# Design review of an antibody Fv against the anti-sigma F factor antagonist

The starting design was an antibody Fv modelled against a mostly helical face of the anti-sigma F factor antagonist from Eubacteriales. All structures and binding effects described here were computed rather than measured, and should be read as predictions.

Target sequence: MNLDFKDINGKLVVSIIGELDHHSSEEIRNKIDDHIKFKGYKNVILDFSNVTFMDSSGIGVVIGRYKKLNSSGGSICVVGPKESVRRIFELSGMLKIINIYGSLDKAVTSI

Starting design: VH: QVQLVQSGAEVKKPGASVKVSCKASGYPFTFFIIHWVRQAPGQGLEWMGYINPDSGSASYHQNFKDRVTMTRDTSISTAYMELSRLRSDDTAVYYCARNTFSVPDEYYFAIWGQGTTVTVSS VL: DIVMSQSPSSLSASVGDRVTITCKSSQSLYDEEYGANDLAWYQQKPGKSPKLLIYWGSKRDSGVPDRFSGSGSGTDFTLTISSLQPEDFATYYCQQTYGPVTFGQGTKLEIK

Co-folded model of the target and the binder:
Amino acid sequence: MNLDFKDINGKLVVSIIGELDHHSSEEIRNKIDDHIKFKGYKNVILDFSNVTFMDSSGIGVVIGRYKKLNSSGGSICVVGPKESVRRIFELSGMLKIINIYGSLDKAVTSI
Amino acid sequence: QVQLVQSGAEVKKPGASVKVSCKASGYPFTFFIIHWVRQAPGQGLEWMGYINPDSGSASYHQNFKDRVTMTRDTSISTAYMELSRLRSDDTAVYYCARNTFSVPDEYYFAIWGQGTTVTVSS
Amino acid sequence: DIVMSQSPSSLSASVGDRVTITCKSSQSLYDEEYGANDLAWYQQKPGKSPKLLIYWGSKRDSGVPDRFSGSGSGTDFTLTISSLQPEDFATYYCQQTYGPVTFGQGTKLEIK
């Protein structure tokens, strides 16, 4: 599991590579929170295009970041999940609060 | 359509047990925790505990821990709550409710069963 | 258990009124890690199941009208109905999930 962080137009883009599960979720959560805190990001894009697996721990990481950003007037979205991971977002109830975009460009212009 | 349909009303004597069923439809049953909440006549809501239908593990509020058993049958997408050694103050409407999100540690209830009236009288 | 105290116990109001209902918890519901409060509001009509209105202290559930809003933080929370409609006469409950779930005792909102 690897993370990459970029600033695109004042938005934090987090690229997650590999598995988002009970083994990786704490590290992913902490690194995202550190980047939000030190730079004061309000808008976050989670790039899921290279996420190979996600479980309920991963849903918890995403919803927890949503809660945190929403409380300060910010936003979060997801980009490019593979079909299996997109299905998990659908079945977990997350689409009530999280938008999924097919491309990073669309996400950057939408939040 | 996401739905929780509960078993019908029950009348019991003190000392008996009751088992209420909650059949889920319209979603993957094992993805979401099922909670049980009761409401005595004219009273507020009281959380009793939950079952995780994936693992079959249950967690009970302290007030019910020695009298309640929560189970499920994944083959028919059904959760059960059994309350033993019934007393007259167990007279209530019993609800099953689903977690809003598929997460283990956040308990908000957007989906509820219709309720099951349990009357305990001698 | 965290005690949830609602005020008032009952309230009479007219259609079009602005209504506020308060909920006080025996300890803070603010989750510092997420910057959010572990509090929800429910509406219940006689003979019906509760309906989720607000969660995370202030987030409206999908399909809930804009006239419902949640505010407050820590131990003190408010549900506001900005312009009361005929269908809003019901009992309202707050609920915490910081610890084992507990509900407030309810606030009955009646037509004047």
């Amino acid at each position: 599991m690897n993370l990459d962080f970029k600033d695109i137009n004042g938005k934090l883009v987090v690229s997650i590579i590999g598995e988002l599960d009970h083994h990786s979720s704490e590290e992913i959560r902490n690194k995202i929170d550190d980047h939000i805190k030190f730079k004061g990001y309000k808008n976050v894009i989670l790039d899921f295009s290279n996420v190979t697996f996600m479980d309920s721990s991963g849903i918890g990481v995403v919803i927890g970041r949503y809660k945190k950003l929403n409380s300060s007037g910010g936003s979060i979205c997801v980009v490019g999940p593979k079909e299996s991971v997109r299905r998990i977002f659908e079945l977990s109830g997350m689409l009530k609060i999280i938008n999924i975009y097919g491309s990073l460009d669309k996400a950057v212009t939408s939040i | 359509q996401v739905q929780l349909v509960q078993s019908g009303a029950e009348v019991k004597k003190p000392g008996a047990s009751v088992k209420v069923s909650c059949k889920a439809s319209g979603y993957p049953f094992t993805f979401f925790i099922i909670h049980w909440v009761r409401q005595a006549p004219g009273q507020g809501l009281e959380w009793m505990g939950y079952i995780n239908p994936d693992s079959g593990s249950a967690s009970y509020h302290q007030n019910f821990k020695d009298r309640v058993t929560m189970t499920r049958d994944t083959s028919i997408s059904t959760a059960y709550m059994e309350l033993s050694r019934l007393r007259s103050d167990d007279t209530a409407v019993y609800y099953c409710a689903r977690n809003t999100f598929s997460v283990p540690d956040e308990y908000y209830f957007a989906i509820w069963g219709q309720g099951t009236t349990v009357t305990v009288s001698s | 258990d965290i005690v949830m105290s609602q005020s008032p116990s009952s309230l009479s109001a007219s259609v079009g009124d602005r209504v506020t209902i308060t909920c006080k918890s025996s300890q803070s519901l603010y989750d510092e890690e997420y910057g959010a409060n572990d509090l929800a509001w429910y509406q219940q009509k006689p003979g019906k199941s509760p309906k989720l209105l607000i969660y995370w202290g202030s987030k409206r559930d999908s399909g809930v009208p804009d006239r419902f809003s949640g505010s407050g933080s820590g131990t003190d929370f408010t549900l506001t109905i900005s312009s009361l409609q005929p269908e809003d006469f019901a009992t309202y409950y707050c609920q915490q999930t910081y610890g084992p779930v507990t509900f407030g005792q309810g606030t009955k909102l009646e037509i004047k």

Numbering runs sequentially along each chain, not by an antibody scheme. Binder residues are marked VH or VL, and all others belong to the target.

VH made mainly nonpolar contacts. In CDR-H1, VH Pro28, VH Phe31 and VH Phe32 gathered around target Leu91. In CDR-H3, VH Phe101 lay against Ile63, Gly93 and Ile97, VH Ser102 formed a backbone hydrogen bond with Ser92, VH Val103 touched Ile59, and VH Glu106 made a salt bridge with Lys67.

The VL side was more polar. CDR-L1 followed the target helix from Gly64 to Ser71, with VL Asp38 also pairing with Lys67. In CDR-L2, VL Trp56 covered Ile63, Tyr66, Lys67 and Ile97, while VL Lys59 hydrogen-bonded to Tyr66 and VL Asp61 paired with Lys96.

Each trial was compared with its parent, the best design at that point.

## 1. VH F101L and VL D61E

The VH F101L and VL D61E variant was dropped, as it was predicted to bind far worse. Leucine removed the ring that had met target Ile63, Gly93 and Ile97, and glutamate lengthened the acid paired with Lys96. The variant could not be placed reliably on the target, and neither substitution could be singled out.

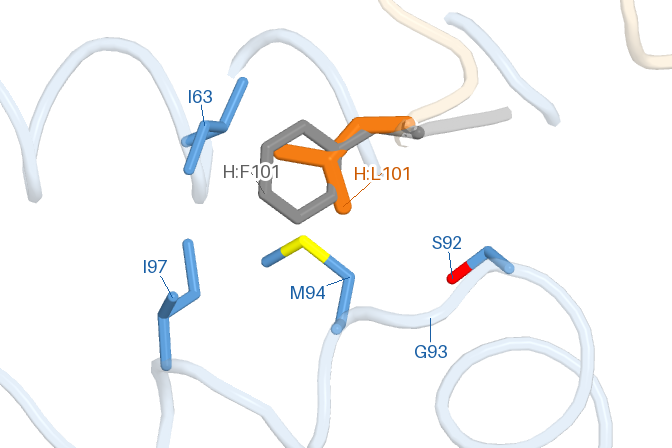
VH F101L near target Ile63, Gly93 and Ile97, with the old side chain gray, the new one orange and target residues blue. Throughout, dashed lines are the polar contacts of just the one model drawn; only those that persist from model to model count as bonds in the text.

## 2. VL E33D

Predicted binding after VL E33D was weaker. VL Glu33 had made a salt bridge with target Arg29 and a backbone hydrogen bond to Lys68. Aspartate keeps the charge but is one carbon shorter, so reach may have mattered, although no dependable complex was available to confirm this.

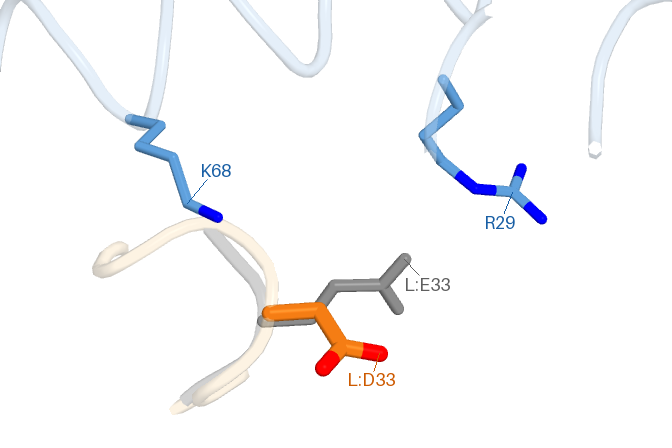
VL E33D beside target Arg29 and Lys68.

## 3. VH F101W and VL A36E/W56E

Once VH F101W and VL A36E/W56E were made, the modelled interaction was severely undermined. They enlarged the ring facing target Ile63 and Ile97, put an acid where VL Ala36 had touched Lys67, and removed the broad cover of VL Trp56. A carboxylate plausibly suited those isoleucines poorly, but the new contacts were uncertain.

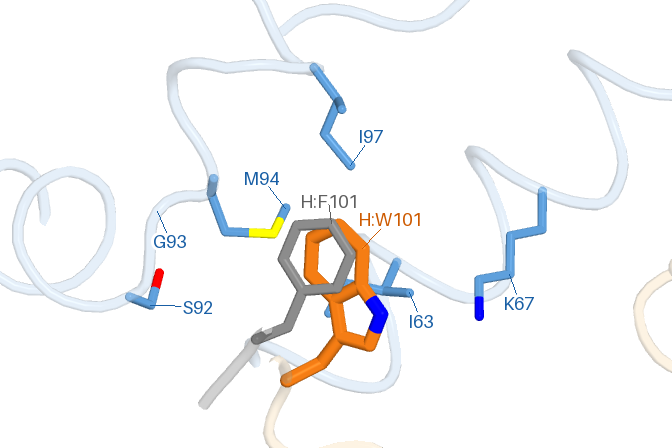
VH F101W among target Ile63, Gly93 and Ile97.

## 4. VH P28I/D105E and VL K59T

The VH P28I/D105E and VL K59T variant was set aside for weaker predicted binding. VH Pro28 had rested on target Leu91 and VL Lys59 had bonded to Tyr66, whereas VH Asp105 had no stable partner. Threonine may have been too short to reach Tyr66, though the binding geometry remained unresolved.

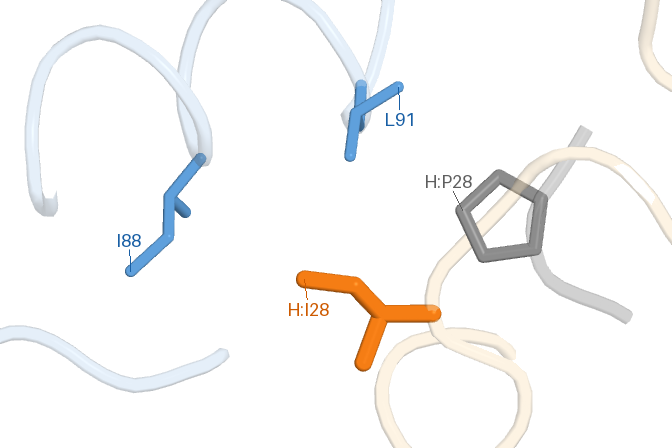
VH P28I near target Ile88 and Leu91.

## 5. VH F32S and VL G35A

Binding after VH F32S and VL G35A was computed to be weaker. Serine gave up the ring that had lain on target Leu91 and Ser92, and alanine restricted a backbone that had bonded to Ser71. Either could have been costly, and no trustworthy structure distinguished them.

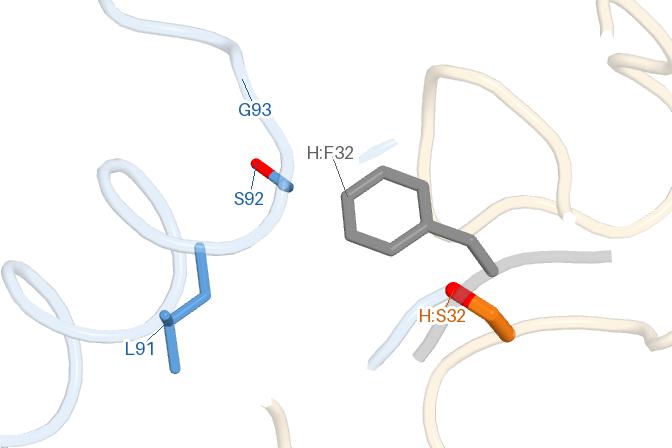
VH F32S beside target Leu91, Ser92 and Gly93.

## 6. VH F101W and VL Y34D/Y55W

With VH F101W and VL Y34D/Y55W in place, the predicted interaction was undermined. VL Tyr34 had leaned on target Gly64 and Lys67, framework residue VL Tyr55 had grazed Ile97, and VH Phe101 had sat against that same isoleucine. The tryptophans might have crowded this region, but the complex was too uncertain to tell.

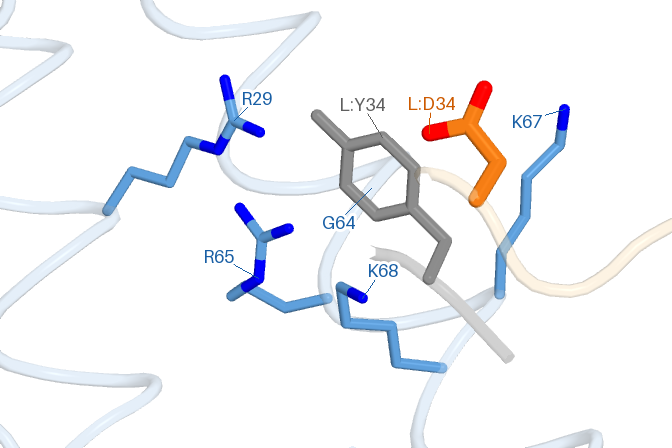
VL Y34D near target Gly64, Lys67 and Lys68.

## 7. VH F32R/V103K and VL S62D

The VH F32R/V103K and VL S62D variant was discarded, with far worse predicted binding. Positive charges replaced the nonpolar side chains on target Leu91 and Ile59, while VL Ser62 had only brushed Lys96. The cost of burying charge was a plausible explanation, although no reliable arrangement emerged.

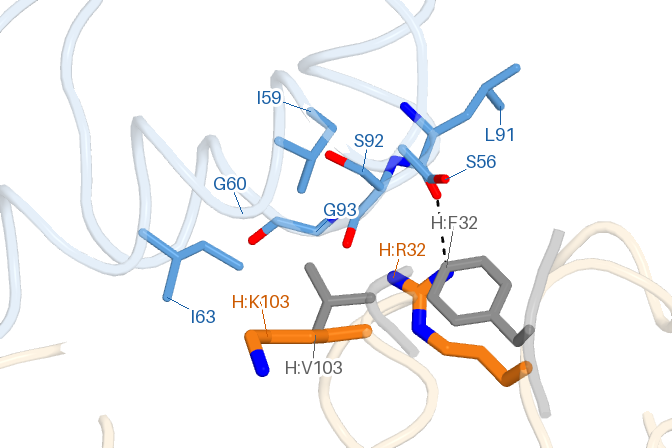
VH F32R/V103K with target Ile59, Ile63, Leu91 and Ser92.

## 8. VH F31M/S102A

Predicted binding after VH F31M/S102A was stronger, and this variant became the parent. VH Phe31 had contacted only target Leu91, whereas methionine also reached Ile88 and Ser92. VH Ala102 kept serine's packing and backbone hydrogen bond with Ser92, which needed no hydroxyl. The flexible methionine may have fitted the surface better, but neither substitution was tested alone.

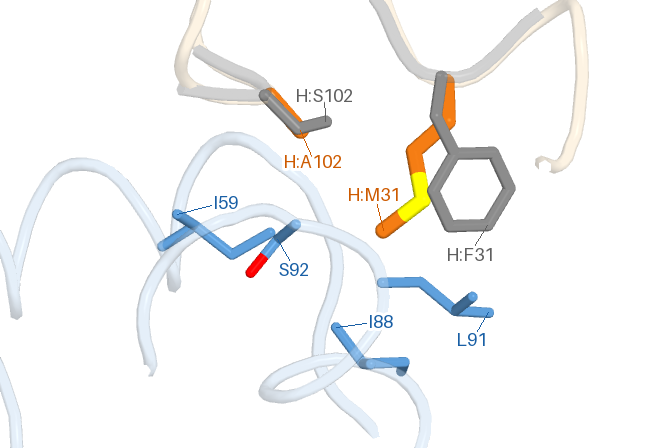
VH F31M/S102A with target Ile59, Ile88, Leu91 and Ser92.

## 9. VH T100I

Once VH T100I was made, the modelled interaction was greatly strengthened, and the substitution was carried forward. Both side chains lay against target Lys96, but isoleucine probably offered more nonpolar surface to the lysine's hydrocarbon stem. VL Ser62 also gained a hydrogen bond to Lys96, while VH Met31 lost contact with Ile88.

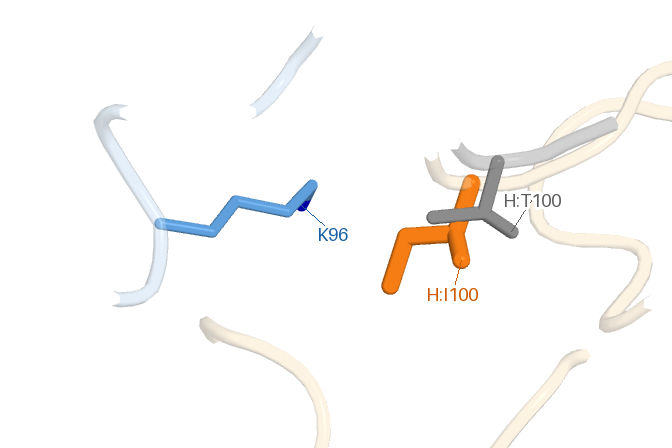
VH T100I beside target Lys96.

## 10. VH F32I

The VH F32I variant was dropped because it was predicted to bind worse. Phenylalanine had covered target Leu91 and Ser92, but isoleucine only skimmed Leu91, and VH Phe101 lost a contact with Lys96. Hydrophobicity alone seemed insufficient here without the ring's size and shape.

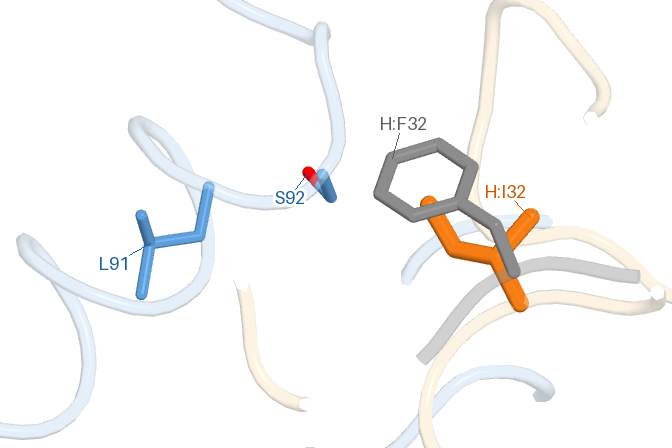
VH F32I beside target Leu91 and Ser92.

## 11. VH I100L/Y107L and VL A36V

Binding after VH I100L/Y107L and VL A36V was predicted to be stronger, making this the new parent. VH Leu100 stayed on target Lys96, and VH Leu107, like the tyrosine before it, made no lasting contact. VL Val36 settled against Lys67, which alanine had scarcely reached in the parent. VH Val103 gained Ile63, while VH Phe101 lost Lys96. Closer packing may have helped, but the credit could not be divided.

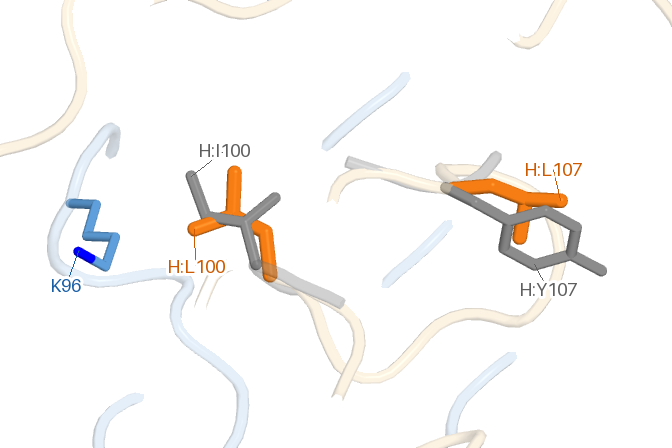
VH I100L/Y107L with target Lys96.

## 12. VH F101M and VL Y34W

Once VH F101M and VL Y34W were introduced, the predicted interaction was badly undermined. Methionine replaced the ring on target Ile63, Gly93 and Ile97, and tryptophan enlarged the one on Gly64, Lys67 and Lys68. Without a credible bound structure, the cause stayed open.

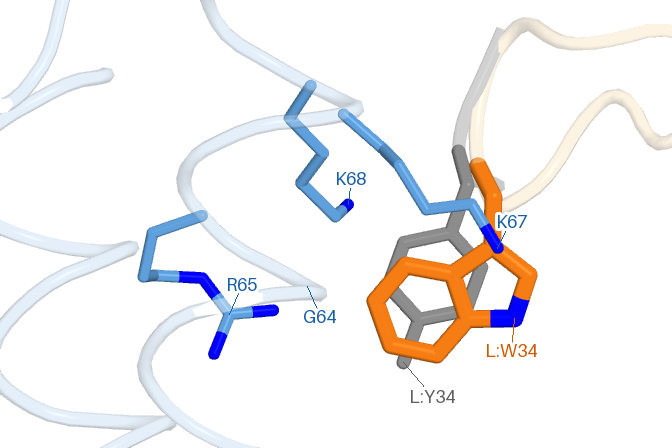
VL Y34W near target Gly64, Arg65, Lys67 and Lys68.

## 13. VH P28T and VL Y34D

The VH P28T and VL Y34D variant was rejected for weaker predicted binding. Threonine retained little of proline's contact with target Leu91. Aspartate stayed against Lys67 and formed a salt bridge with it, but surrendered tyrosine's packing on Gly64 and Lys68. These losses apparently outweighed both the bridge and a new contact between VH Met31 and Ser92.

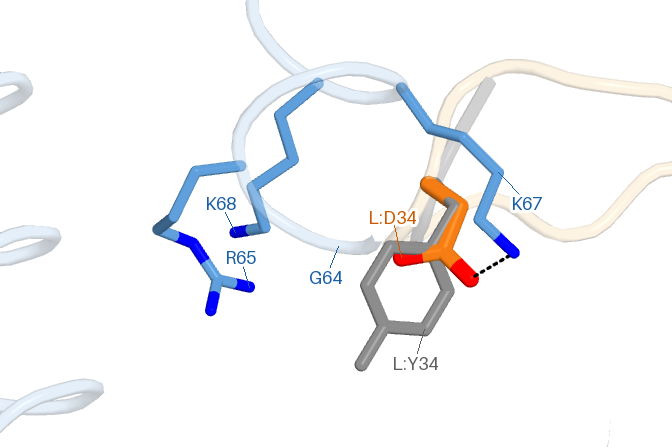
VL Y34D beside target Gly64, Arg65, Lys67 and Lys68.

## 14. VL Y34E

Predicted binding after VL Y34E was about the same, so the parent was retained. Glutamate kept the packing on target Gly64 and Lys67, exchanged packing on Lys68 for a backbone hydrogen bond, and formed salt bridges with Arg65 and Lys67. VH Met31 also picked up Ile88 and Ser92. The charge pairing may have just offset the lost ring and the cost of desolvating an acid.

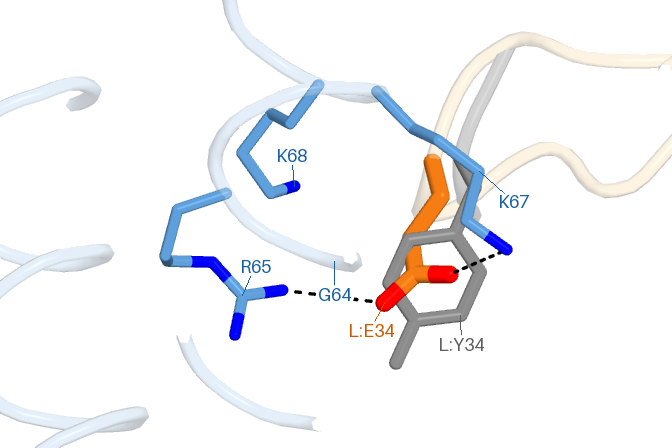
VL Y34E beside target Gly64, Arg65, Lys67 and Lys68.

## 15. VH M31V

Once VH M31V was made, the modelled interaction was sharply undermined. Methionine had rested on target Leu91, but valine found no consistent contact, and VL Ser62 lost its bond to Lys96. The short, branched side chain probably could not span a gap that both methionine and phenylalanine had crossed.

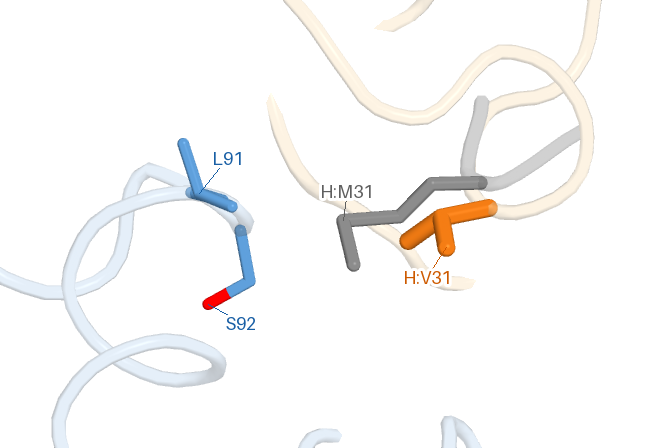
VH M31V near target Leu91 and Ser92.

## 16. VH V103F and VL V36Q/W56Y

The VH V103F and VL V36Q/W56Y variant was dropped, as it was expected to bind far worse. The Fv shifted, with VH Phe103 meeting target Ile63 and Ile97 where valine had met Ile59 and Ile63. VL Gln36 lost Lys67, and VL Tyr56 kept only Ile97 from tryptophan's footprint. VH Phe32 left Leu91 and Ser92, and VH Phe101 traded Ile63 for Lys96. New contacts to Lys67 from VH Asp105 and VL Glu33 apparently could not compensate for the disrupted packing.

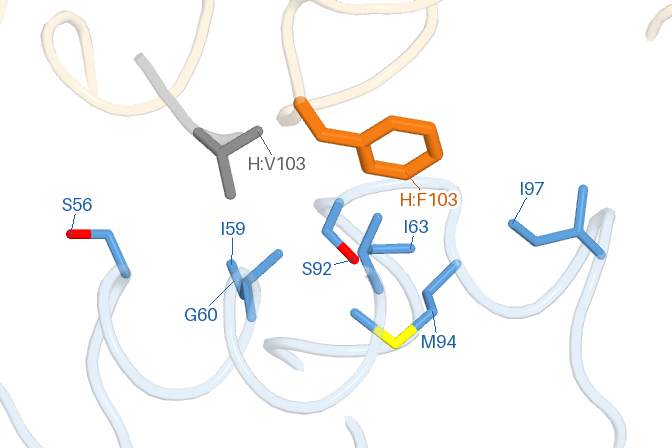
VH V103F among target Ile59, Ile63 and Ile97.

## 17. VL Y34R

Predicted binding after VL Y34R was far weaker. Like glutamate, arginine kept tyrosine's packing on target Gly64 and Lys67 and bonded to the Lys68 backbone, and VH Met31 again gained Ile88 and Ser92. However, it brought positive charge close to Arg65 and Lys67, making repulsion the likely explanation.

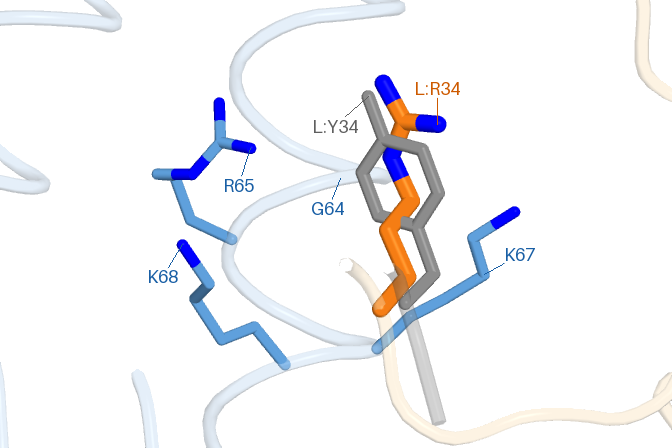
VL Y34R beside target Gly64, Arg65, Lys67 and Lys68.

## The final design and what the target wants

The best design came from trial 11 and was predicted to bind far better than the start, with a confidently modelled interface. It carried VH F31M/T100L/S102A/Y107L and VL A36V.

Final design: VH: QVQLVQSGAEVKKPGASVKVSCKASGYPFTMFIIHWVRQAPGQGLEWMGYINPDSGSASYHQNFKDRVTMTRDTSISTAYMELSRLRSDDTAVYYCARNLFAVPDELYFAIWGQGTTVTVSS VL: DIVMSQSPSSLSASVGDRVTITCKSSQSLYDEEYGVNDLAWYQQKPGKSPKLLIYWGSKRDSGVPDRFSGSGSGTDFTLTISSLQPEDFATYYCQQTYGPVTFGQGTKLEIK

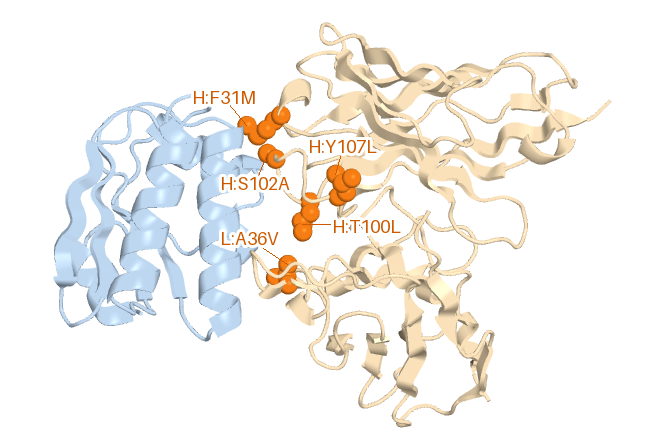
The final complex, with the target pale blue, the binder pale orange and side chains that differ from the start as orange spheres.

The predictions favored nonpolar side chains with enough reach around target Leu91, namely VH Met31 and VH Phe32. The clearest single gain came from an aliphatic side chain at VH position 100 against Lys96, whose charged end suited VL Asp61 and VL Ser62. Alanine sufficed at VH position 102, where the backbone supplied the bond to Ser92.

VH Phe101, VH Val103 and VL Trp56 covered the patch formed by target Ile59, Ile63 and Ile97. Every variant replacing them fared worse, although always alongside other substitutions. Around the basic helix bearing Arg65 and Lys67, the predictions favored packing combined with negative charge: VL Val36, VH Glu106, and tyrosine or glutamate at VL position 34.

They argued against positive charge beside that helix, shorter side chains facing Leu91 and, less certainly, charged residues over the nonpolar patches.